# Fitting an antibody Fv to cystatin-B

A surface that mixes charged and greasy side chains poses a chemical problem: a binder must cover the nonpolar patches without leaving the polar groups beside them short of partners. The site considered here, on cystatin-B from the fish group Clupeocephala, is such a surface. It spans a helix rich in acids and amides, nearby strands, and a loop with a short helical turn.

Target sequence: MLCGGTSQAKEADQEIQQLCDSMKPHAEQKAGKTYDVFTARSYKTQVVAGTNYFIKVHVGGDDHVHLRVHKQLPCNGGETSLSAMQQSKTHHDPIEFF

Starting Fv: VH: QVQLVQSGAEVKKPGASVKVSCKASGYTYTDLDISWVRQAPGQGLEWMGVIYLGTYTVYAQKLQGRVTMTTDTSTSTAYMELRSLRSDDTAVYYCAREFIINLLVWGQGTTVTVSS VL: DIQMTQSPSSLSASVGDRVTITCRASEDISYHASWYQQKPGKAPKLLIYAASHLQTGVPSRFSGSGSGTDFTLTISSLQPEDFATYYCQQFYKHTTFGQGTKLEIK

Backbone model:
Amino acid sequence: MLCGGTSQAKEADQEIQQLCDSMKPHAEQKAGKTYDVFTARSYKTQVVAGTNYFIKVHVGGDDHVHLRVHKQLPCNGGETSLSAMQQSKTHHDPIEFF
Amino acid sequence: QVQLVQSGAEVKKPGASVKVSCKASGYTYTDLDISWVRQAPGQGLEWMGVIYLGTYTVYAQKLQGRVTMTTDTSTSTAYMELRSLRSDDTAVYYCAREFIINLLVWGQGTTVTVSS
Amino acid sequence: DIQMTQSPSSLSASVGDRVTITCRASEDISYHASWYQQKPGKAPKLLIYAASHLQTGVPSRFSGSGSGTDFTLTISSLQPEDFATYYCQQFYKHTTFGQGTKLEIK
């Protein structure tokens, strides 16, 4: 179950928004632009050697990005990183594994 | 809203053990990842360790061998046990829920006094 | 372990002053610094997360900046209720706190 699978999508909460805020500078660097709106909407999780968070983030209008954020297990240091990003998503685009 | 409620103050003699509880109220369906932080009188905050995924632990090197952190998921309670107490273990002991990148929710603190 | 070195250890200031507290990490921690306020007898309260983001409910006179190794907490116009001890924290690898800065209001 936990190896390689994703969970059902959940609505973003305060914890997920704060995670997105910490990743915002990295997302802006990957996109080559700044975001005035960076609001987490929903996410899925995938438990591996740590946790992958696949987050739908509203960035203005109907424009969304999907972030893959990896949180290491504490025993491995607990680092958080933006490992991948998909741009040009809409609110209708489902969160999928990438 | 999640709250962390800790057990009451303890007075112990050197060489004894103390076990502090930290109960999550209003928390029903996410795993508790709990950090423990202590603060000696007049001193700063000292991270003691974390228990995550209900069973796995990472302890501060200074405390390795003397501390045990556990959870009881049926009661939504985390525990920290410190053994072989010394007078310099006198402190306020806090539990704090680890959010992904911070310690947002803290218990009220438990005063442990170690004196002969 | 990553060390967080806070400066100054204490300071006195008047209501209305601009106050700056700094924190230096022993290695690059990106944006993974937080700031806490602690009043006597109370648990720490999160003020700033991800270096510069204001926690909900915290007055806008508080701000944070920095990345990498150097971080700053600023109070733009000091108020009487800001008397407290302030801690920086890294959350990049486990957790390490700075030693604290005691802010006394003149």
């Amino acid at each position: 179950m936990l190896c390689g699978g994703t969970s059902q999508a959940k609505e973003a909460d305060q914890e997920i928004q704060q995670l997105c805020d910490s990743m915002k500078p990295h997302a802006e660097q990957k996109a080559g632009k700044t975001y005035d709106v960076f609001t987490a909407r929903s996410y899925k999780t995938q438990v591996v050697a740590g946790t992958n968070y696949f987050i739908k983030v509203h960035v203005g209008g109907d424009d969304h990005v999907h972030l893959r954020v990896h949180k290491q297990l504490p025993c491995n240091g607990g680092e958080t990183s933006l490992s991948a990003m998909q741009q040009s998503k809409t609110h209708h685009d489902p969160i999928e594994f990438f | 809203q999640v709250q962390l409620v800790q057990s009451g103050a303890e007075v112990k003699k050197p060489g004894a053990s103390v076990k502090v509880s930290c109960k999550a109220s209003g928390y029903t369906y996410t795993d508790l990842d709990i950090s423990w932080v202590r603060q000696a009188p007049g001193q700063g905050l000292e991270w003691m360790g974390v228990i995550y995924l209900g069973t796995y632990t990472v302890y501060a090197q200074k405390l390795q061998g003397r501390v045990t952190m556990t959870t009881d998921t049926s009661t939504s309670t985390a525990y920290m046990e410190l053994r072989s107490l010394r007078s310099d273990d006198t402190a306020v002991y806090y539990c704090a829920r680890e959010f992904i990148i911070n310690l947002l929710v803290w218990g009220q603190g438990t005063t442990v006094t170690v004196s002969s | 372990d990553i060390q967080m070195t806070q400066s100054p250890s204490s300071l006195s200031a008047s209501v209305g002053d601009r106050v700056t507290i700094t924190c230096r990490a022993s290695e690059d921690i990106s944006y993974h610094a937080s700031w806490y306020q602690q009043k006597p007898g109370k648990a720490p309260k999160l003020l700033i997360y991800a270096a510069s983001h204001l926690q909900t409910g915290v007055p806008s006179r508080f701000s944070g900046s920095g990345s990498g190794t150097d971080f700053t907490l600023t109070i733009s116009s000091l108020q009487p209720e800001d008397f407290a001890t302030y801690y920086c924290q890294q959350f990049y690898k486990h957790t390490t706190f700075g030693q604290g800065t005691k802010l006394e209001i003149k």

All structures and outcomes here come from a structural model and, however plausible, remain unverified predictions. Numbering runs sequentially along each chain and follows no antibody scheme. Residues marked heavy or light belong to the binder. Each candidate is made from, and compared with, the best design so far, called the parent.

## The helix face and its flanks

The first candidate carries heavy I101→R, replacing a CDR-H3 isoleucine that packs against target Q18 and L19. This binder is predicted to bind more weakly than the parent. The model cannot place it reliably, so its contacts are unknown. A long, charged side chain is probably a poor substitute for a compact one beside a leucine.

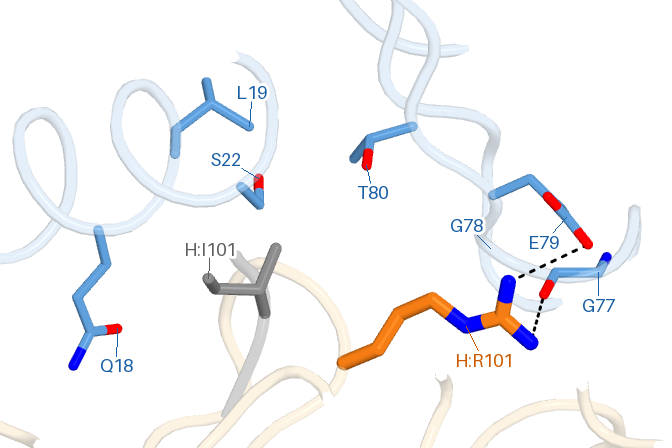
Heavy I101→R near target Q18, L19 and S22, with the old side chain gray, the new one orange and the target's residues blue. In every panel, a dashed line is a polar contact in that particular model; a bond that most other predictions lack is treated as absent in the text.

The next combines heavy V58→D with light Y31→F, H53→I and H94→G. Heavy V58 rests on target P74 and C75, light Y31 on target P25, and light H53 on target D21, while light H94 meets target G77 through packing and a backbone hydrogen bond. The modelled complex is less tight than the parent's. No dependable pose emerges, and the blame cannot be divided from this candidate alone.

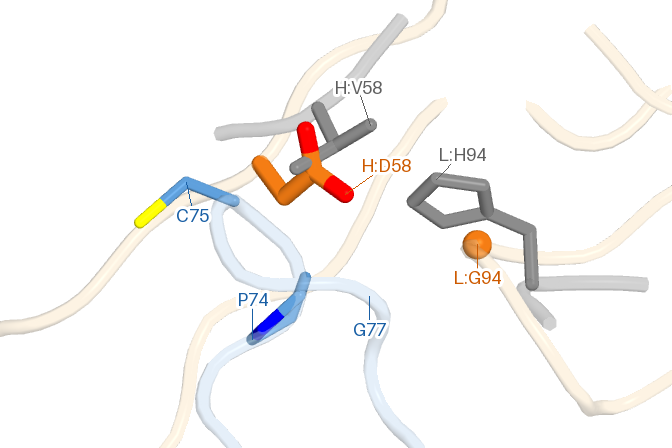
Heavy V58→D and light H94→G beside target P74, C75 and G77.

Heavy L53→I and R97→W now accompany light Y49→G and H53→F. Heavy L53 only grazes target L73, but heavy R97 forms a salt bridge with target E15. Light Y49, a framework residue, lies against target Q18 and D21 and hydrogen-bonds to the latter, which light H53 also touches. This form is predicted to perform worse than the parent. Its placement is uncertain, though stripping polar partners from both acids is a plausible cost.

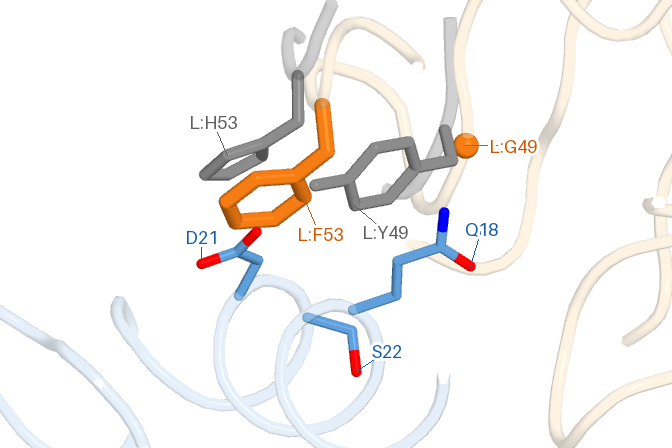
Light H53→F and Y49→G, laid onto the parent's pose, with target Q18, D21 and S22.

Heavy N102→S shortens a residue that hydrogen-bonds to target Q18. The binder is expected to bind about as strongly as the parent, which is retained. Serine makes the same bond, suggesting that either small polar group serves.

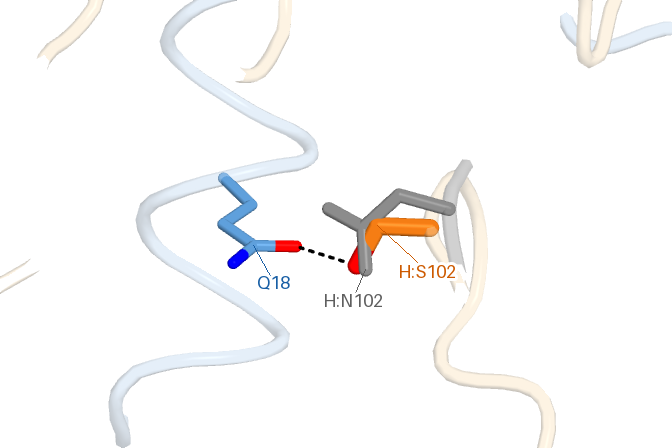
Heavy N102→S beside target Q18.

Another candidate joins heavy Y29→F, F99→Q and L104→G with light H53→N. Heavy Y29 has no steady contact, heavy F99 packs on target E15, heavy L104 brushes target Q14, and light H53 sits against target D21. The computed complex is about as tight as the parent's, so the parent stays. Heavy Q99 and light N53 keep their predecessors' contacts. Elsewhere, heavy V50 leaves target P74, and heavy I100 loses its backbone bond to target E15 and its packing on target K71. Gains and losses may be cancelling.

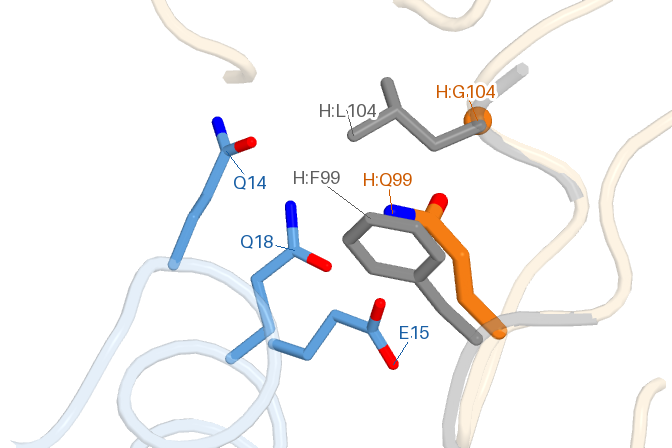
Heavy F99→Q and L104→G near target Q14, E15 and Q18.

Light H53→I is then made alone, at the CDR-L2 contact with target D21. Against the target, this form performs worse than the parent in the prediction. The pose is unresolved, but a branched hydrocarbon offers a carboxylate no polar partner, which may explain the loss.

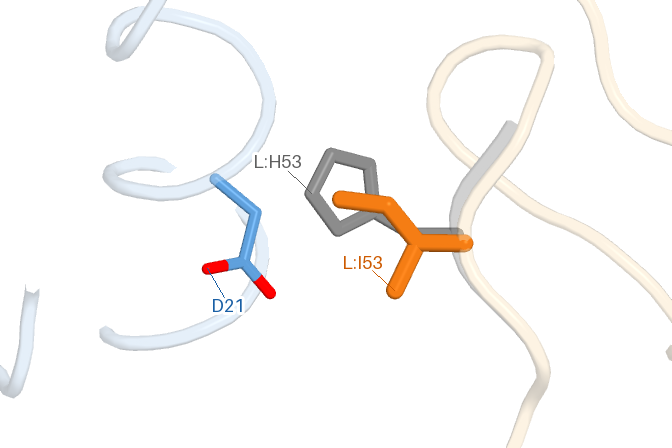
Light H53→I next to target D21.

Heavy V58→A and L104→Y come with light Y49→E and K93→R. The old residues touch, respectively, target P74 and C75, target Q14 (faintly), target Q18 and D21, and target E79 through a salt bridge. Predicted binding is weaker than the parent's. The model settles on no trustworthy arrangement. Repulsion between light E49 and target D21 is one possible cause, although no swap is isolated.

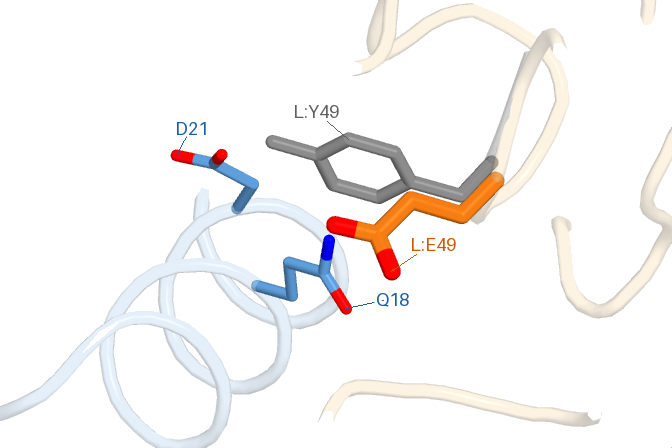
Light Y49→E, laid onto the parent's pose, with target Q18 and D21.

## Around CDR-H3 and CDR-L1

Heavy F99→N replaces the phenyl ring lying on target E15. The complex is predicted to be tighter than the parent's, and this candidate becomes the parent. Asparagine still packs on that glutamate, so the contacts alone do not explain the gain. A small amide may suit the polar surroundings of target Q14, E15 and Q18 better than a nonpolar ring does.

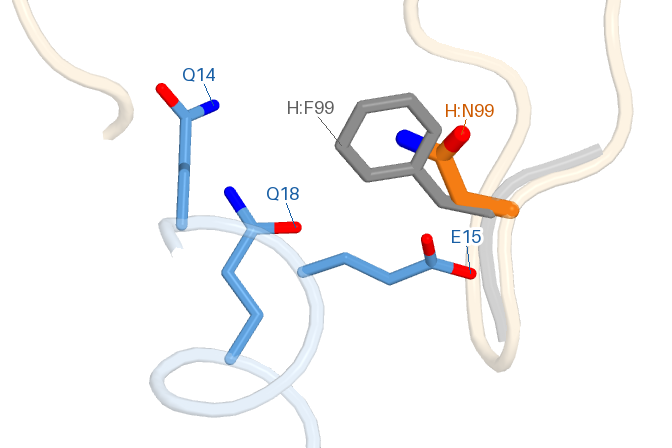
Heavy F99→N among target Q14, E15 and Q18.

In CDR-L1, light S30→D is paired with light H32→I. The serine hydrogen-bonds to target H26, while the histidine skims target S22, M23 and T80. This form is computed to outperform the parent, and both swaps are carried forward. Light D30 keeps the hydrogen bond and also packs against target H26, while light I32 only brushes target S22 and M23. Light Q55 gains a bond to target Q14. A carboxylate is a natural partner for histidine, but either swap could be responsible.

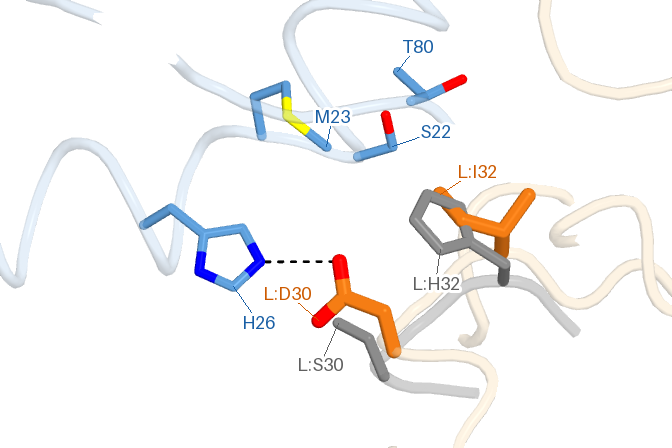
Light S30→D and H32→I with target S22, M23, H26 and T80.

Heavy I100→V trims a residue that packs against target E15, L19, Y53 and K71 and makes backbone hydrogen bonds to target E15 and K71. This binder is predicted to bind more weakly than the parent. Valine keeps its contacts with target L19 and K71 but loses target E15 and Y53. Isoleucine's extra carbon seems to help it span the gap between helix and strands.

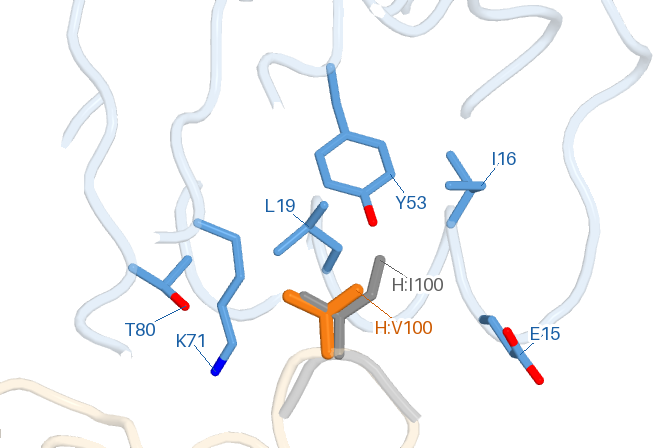
Heavy I100→V among target E15, L19, Y53 and K71.

The next candidate carries heavy Y52→H, N99→F and I100→P with light Y31→H. In the parent, heavy Y52 covers target L73 and P74 and bonds to the backbone of target C75. Heavy N99 touches target E15, heavy I100 bridges helix and strands, and light Y31 lies on target P25. The modelled complex is looser than the parent's.

Heavy H52 retains only target P74, and light H31 stays on target P25. Heavy F99 spreads onto target I16 and L19, and fresh packing appears elsewhere, but heavy P100 loses target E15 and the backbone bonds, and light Q55 releases target Q14. Proline has no backbone NH to donate, and the swap at heavy 99 undoes an earlier gain. Added packing apparently does not compensate.

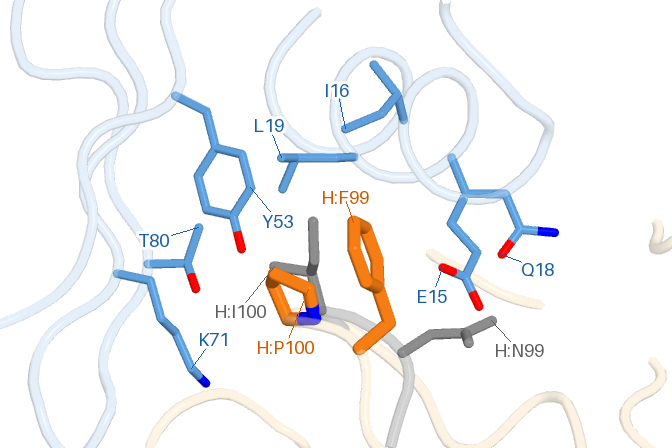
Heavy I100→P and N99→F with target E15, I16, L19, Y53 and K71.

## The target loop and its neighbors

Heavy V50→M is combined with light Y31→P, F91→L and K93→R. Heavy V50 and light F91 make only glancing contact with target P74 and K71, respectively. Light Y31 packs on target P25, and light K93 pairs with target E79. This form is expected to fare worse than the parent. Heavy M50 packs on target P74 and light R93 adds target G77, while light L91 changes little. Light P31, however, shifts from target P25 to S22, and the bonds from heavy I100 to target E15 and light Q55 to target Q14 disappear. These losses along the helix may outweigh the gains at the loop.

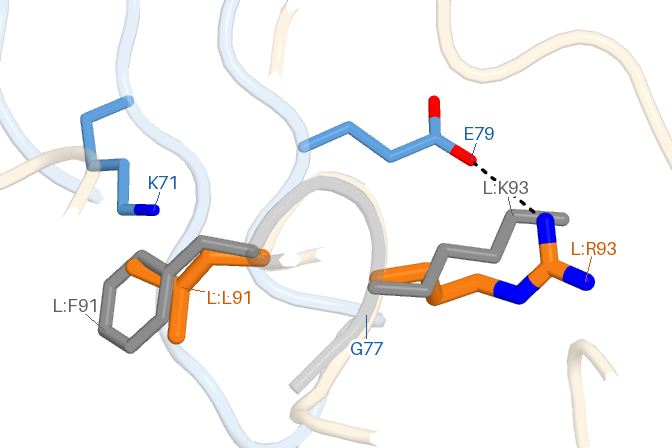
Light K93→R and F91→L near target K71, G77 and E79.

Light K93→S removes the CDR-L3 lysine that packs against target E79 and forms a salt bridge with it. Predicted binding is about as strong as the parent's, and the swap is not kept. Serine gives up the glutamate and hydrogen-bonds to the backbone of target G77. The salt bridge thus appears replaceable.

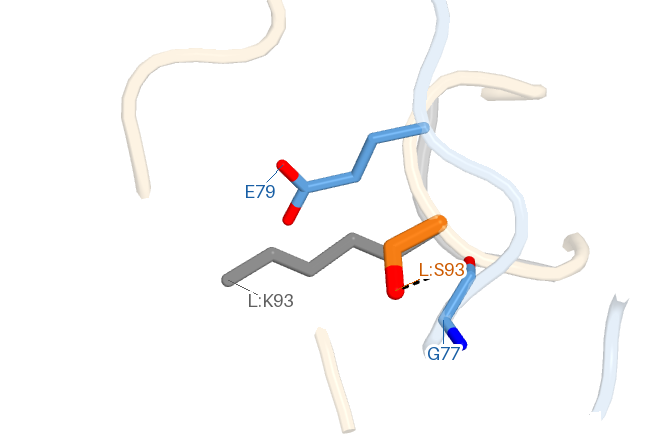
Light K93→S with target G77 and E79.

Light K93→R, made alone, changes the same partner of target E79. The complex is computed to be tighter than the parent's, making this the new parent. Arginine preserves the salt bridge and packing while also lying against target G77. Its broad guanidinium group probably lets it engage both parts of the loop, where lysine and serine each engage just one.

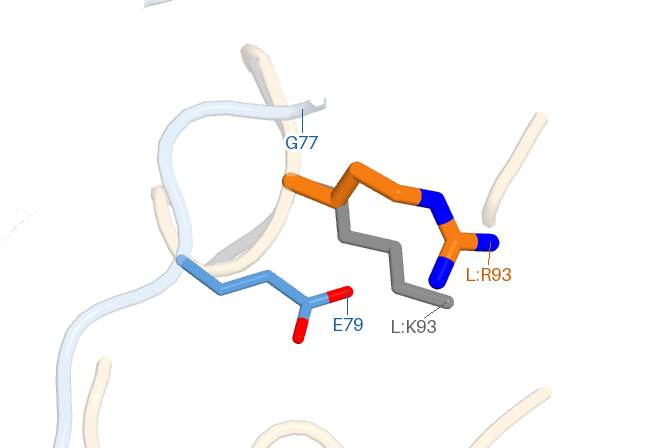
Light K93→R with target G77 and E79.

## The center and rim of the site

Heavy I101→Y returns to the residue packed on target Q18 and L19. This form is predicted to perform far worse than the parent. No reliable pose is found. Taken with the arginine result, this suggests a space too confined for large side chains.

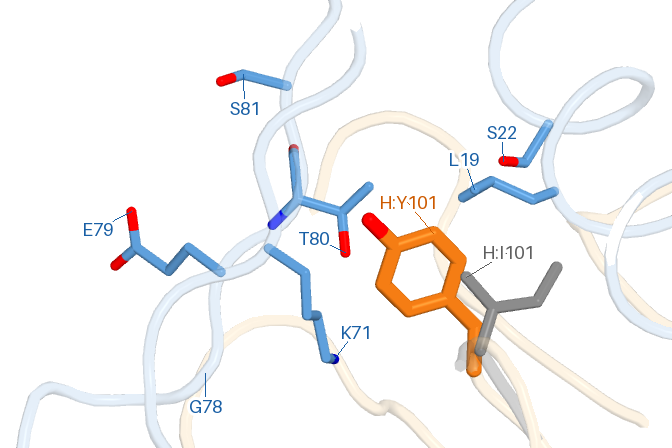
Heavy I101→Y, laid onto the parent's pose, among target L19, S22, K71 and T80.

Light Y31→F removes the hydroxyl from the ring resting on target P25. This binder is expected to bind more weakly than the parent. Phenylalanine still packs on the proline, so the contacts leave the loss unexplained.

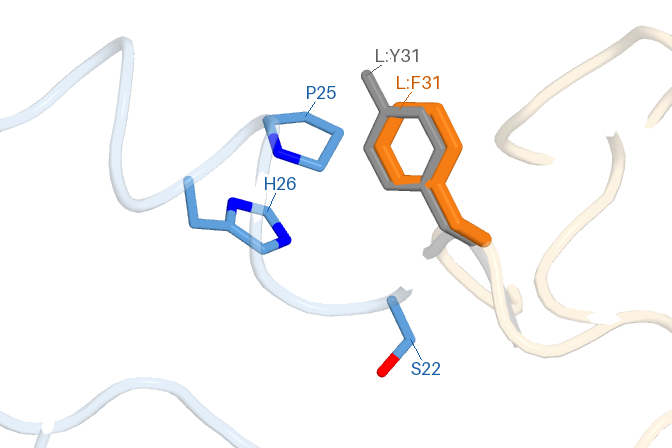
Light Y31→F near target S22, P25 and H26.

Heavy Y52→D, T55→G and V58→A, all in CDR-H2, arrive with light H53→Y. Heavy Y52 covers target L73, P74 and C75 and bonds to the cysteine's backbone. Heavy T55 has no lasting contact, heavy V58 touches target P74, and light H53 meets target D21. The modelled complex is tighter than the parent's, and all these swaps are carried forward.

Heavy D52 and A58 both pack on target P74, now joined by heavy V50 and by heavy Y56, which also covers target L73. Heavy G55 stays out of contact, and light Y53 lies on target D21. The gain comes despite lost hydrogen bonds, including those from heavy I100 to target E15 and light Y92 to target E79. Smaller side chains may let CDR-H2 settle around the proline, or tyrosine may suit the aspartate better. The two effects cannot be separated.

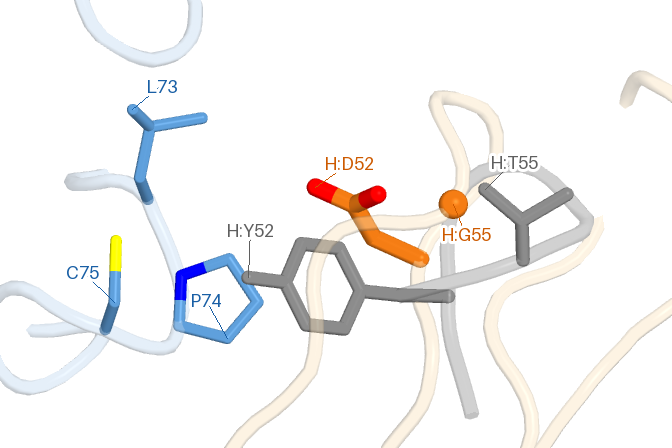
Heavy Y52→D and T55→G near target L73, P74 and C75.

Heavy L104→G is combined with light Y53→I, R93→K and H94→G. Heavy L104 grazes target Q14, light Y53 packs on target D21, and light R93 holds target G77 and E79. Light H94 packs on target G77 and bonds to the backbones of target P74 and G77. This form is predicted to do far worse than the parent. Heavy G104 loses contact, light I53 scarcely reaches the aspartate, light K93 touches only target G77, and light G94 keeps just its backbone bond to that glycine. Bonds from heavy N99 to target Q18 and light Q55 to target Q14 also vanish. Weakening helix and loop contacts together probably accounts for the large drop.

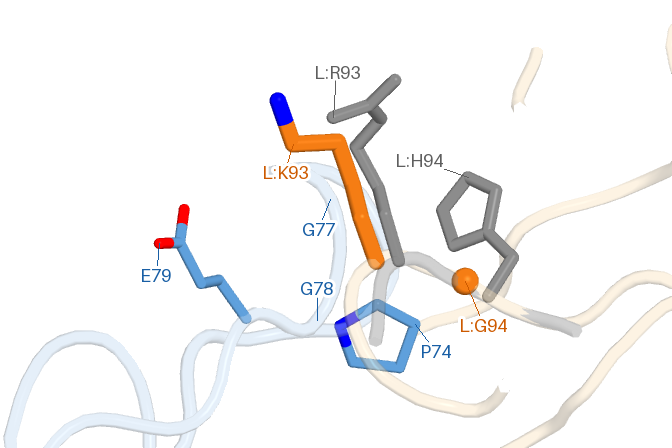
Light R93→K and H94→G with target P74, G77, G78 and E79.

## The assembled interface

The best design carries heavy Y52→D, T55→G, V58→A and F99→N, with light S30→D, H32→I, H53→Y and K93→R. It is predicted to bind far better than the starting Fv, and its interface is modelled with confidence.

Final Fv: VH: QVQLVQSGAEVKKPGASVKVSCKASGYTYTDLDISWVRQAPGQGLEWMGVIDLGGYTAYAQKLQGRVTMTTDTSTSTAYMELRSLRSDDTAVYYCARENIINLLVWGQGTTVTVSS VL: DIQMTQSPSSLSASVGDRVTITCRASEDIDYIASWYQQKPGKAPKLLIYAASYLQTGVPSRFSGSGSGTDFTLTISSLQPEDFATYYCQQFYRHTTFGQGTKLEIK

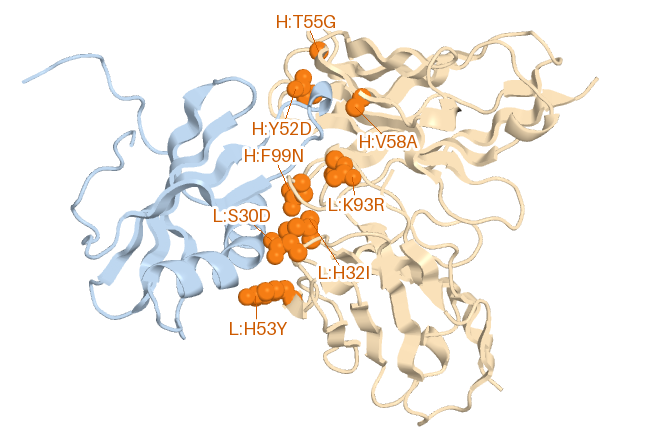
The final complex, with the target pale blue, the binder pale orange and side chains that differ from the start shown as orange spheres.

At the center, the predictions favor isoleucine at heavy 100 and 101, packed around target L19. Shortening the former, or putting a bulky or charged residue at the latter, is disfavored.

Along the helix they favor polar partners: a small amide at heavy 99 by target E15, and asparagine or serine at heavy 102 for target Q18. Heavy R97 and light Y49 bond to target E15 and D21 and seem worth keeping, though neither is changed alone. Light 53 accommodates tyrosine, histidine or asparagine, while isoleucine is best avoided. At the helix's end, tyrosine is preferred to phenylalanine at light 31 on target P25, and the best design offers light D30 to target H26.

At the loop, the predictions favor arginine at light 93, spanning target G77 and E79, with light H94 bonding to the backbone alongside. Small CDR-H2 side chains and heavy Y56 enclose target P74, an arrangement supported only as part of a group of swaps.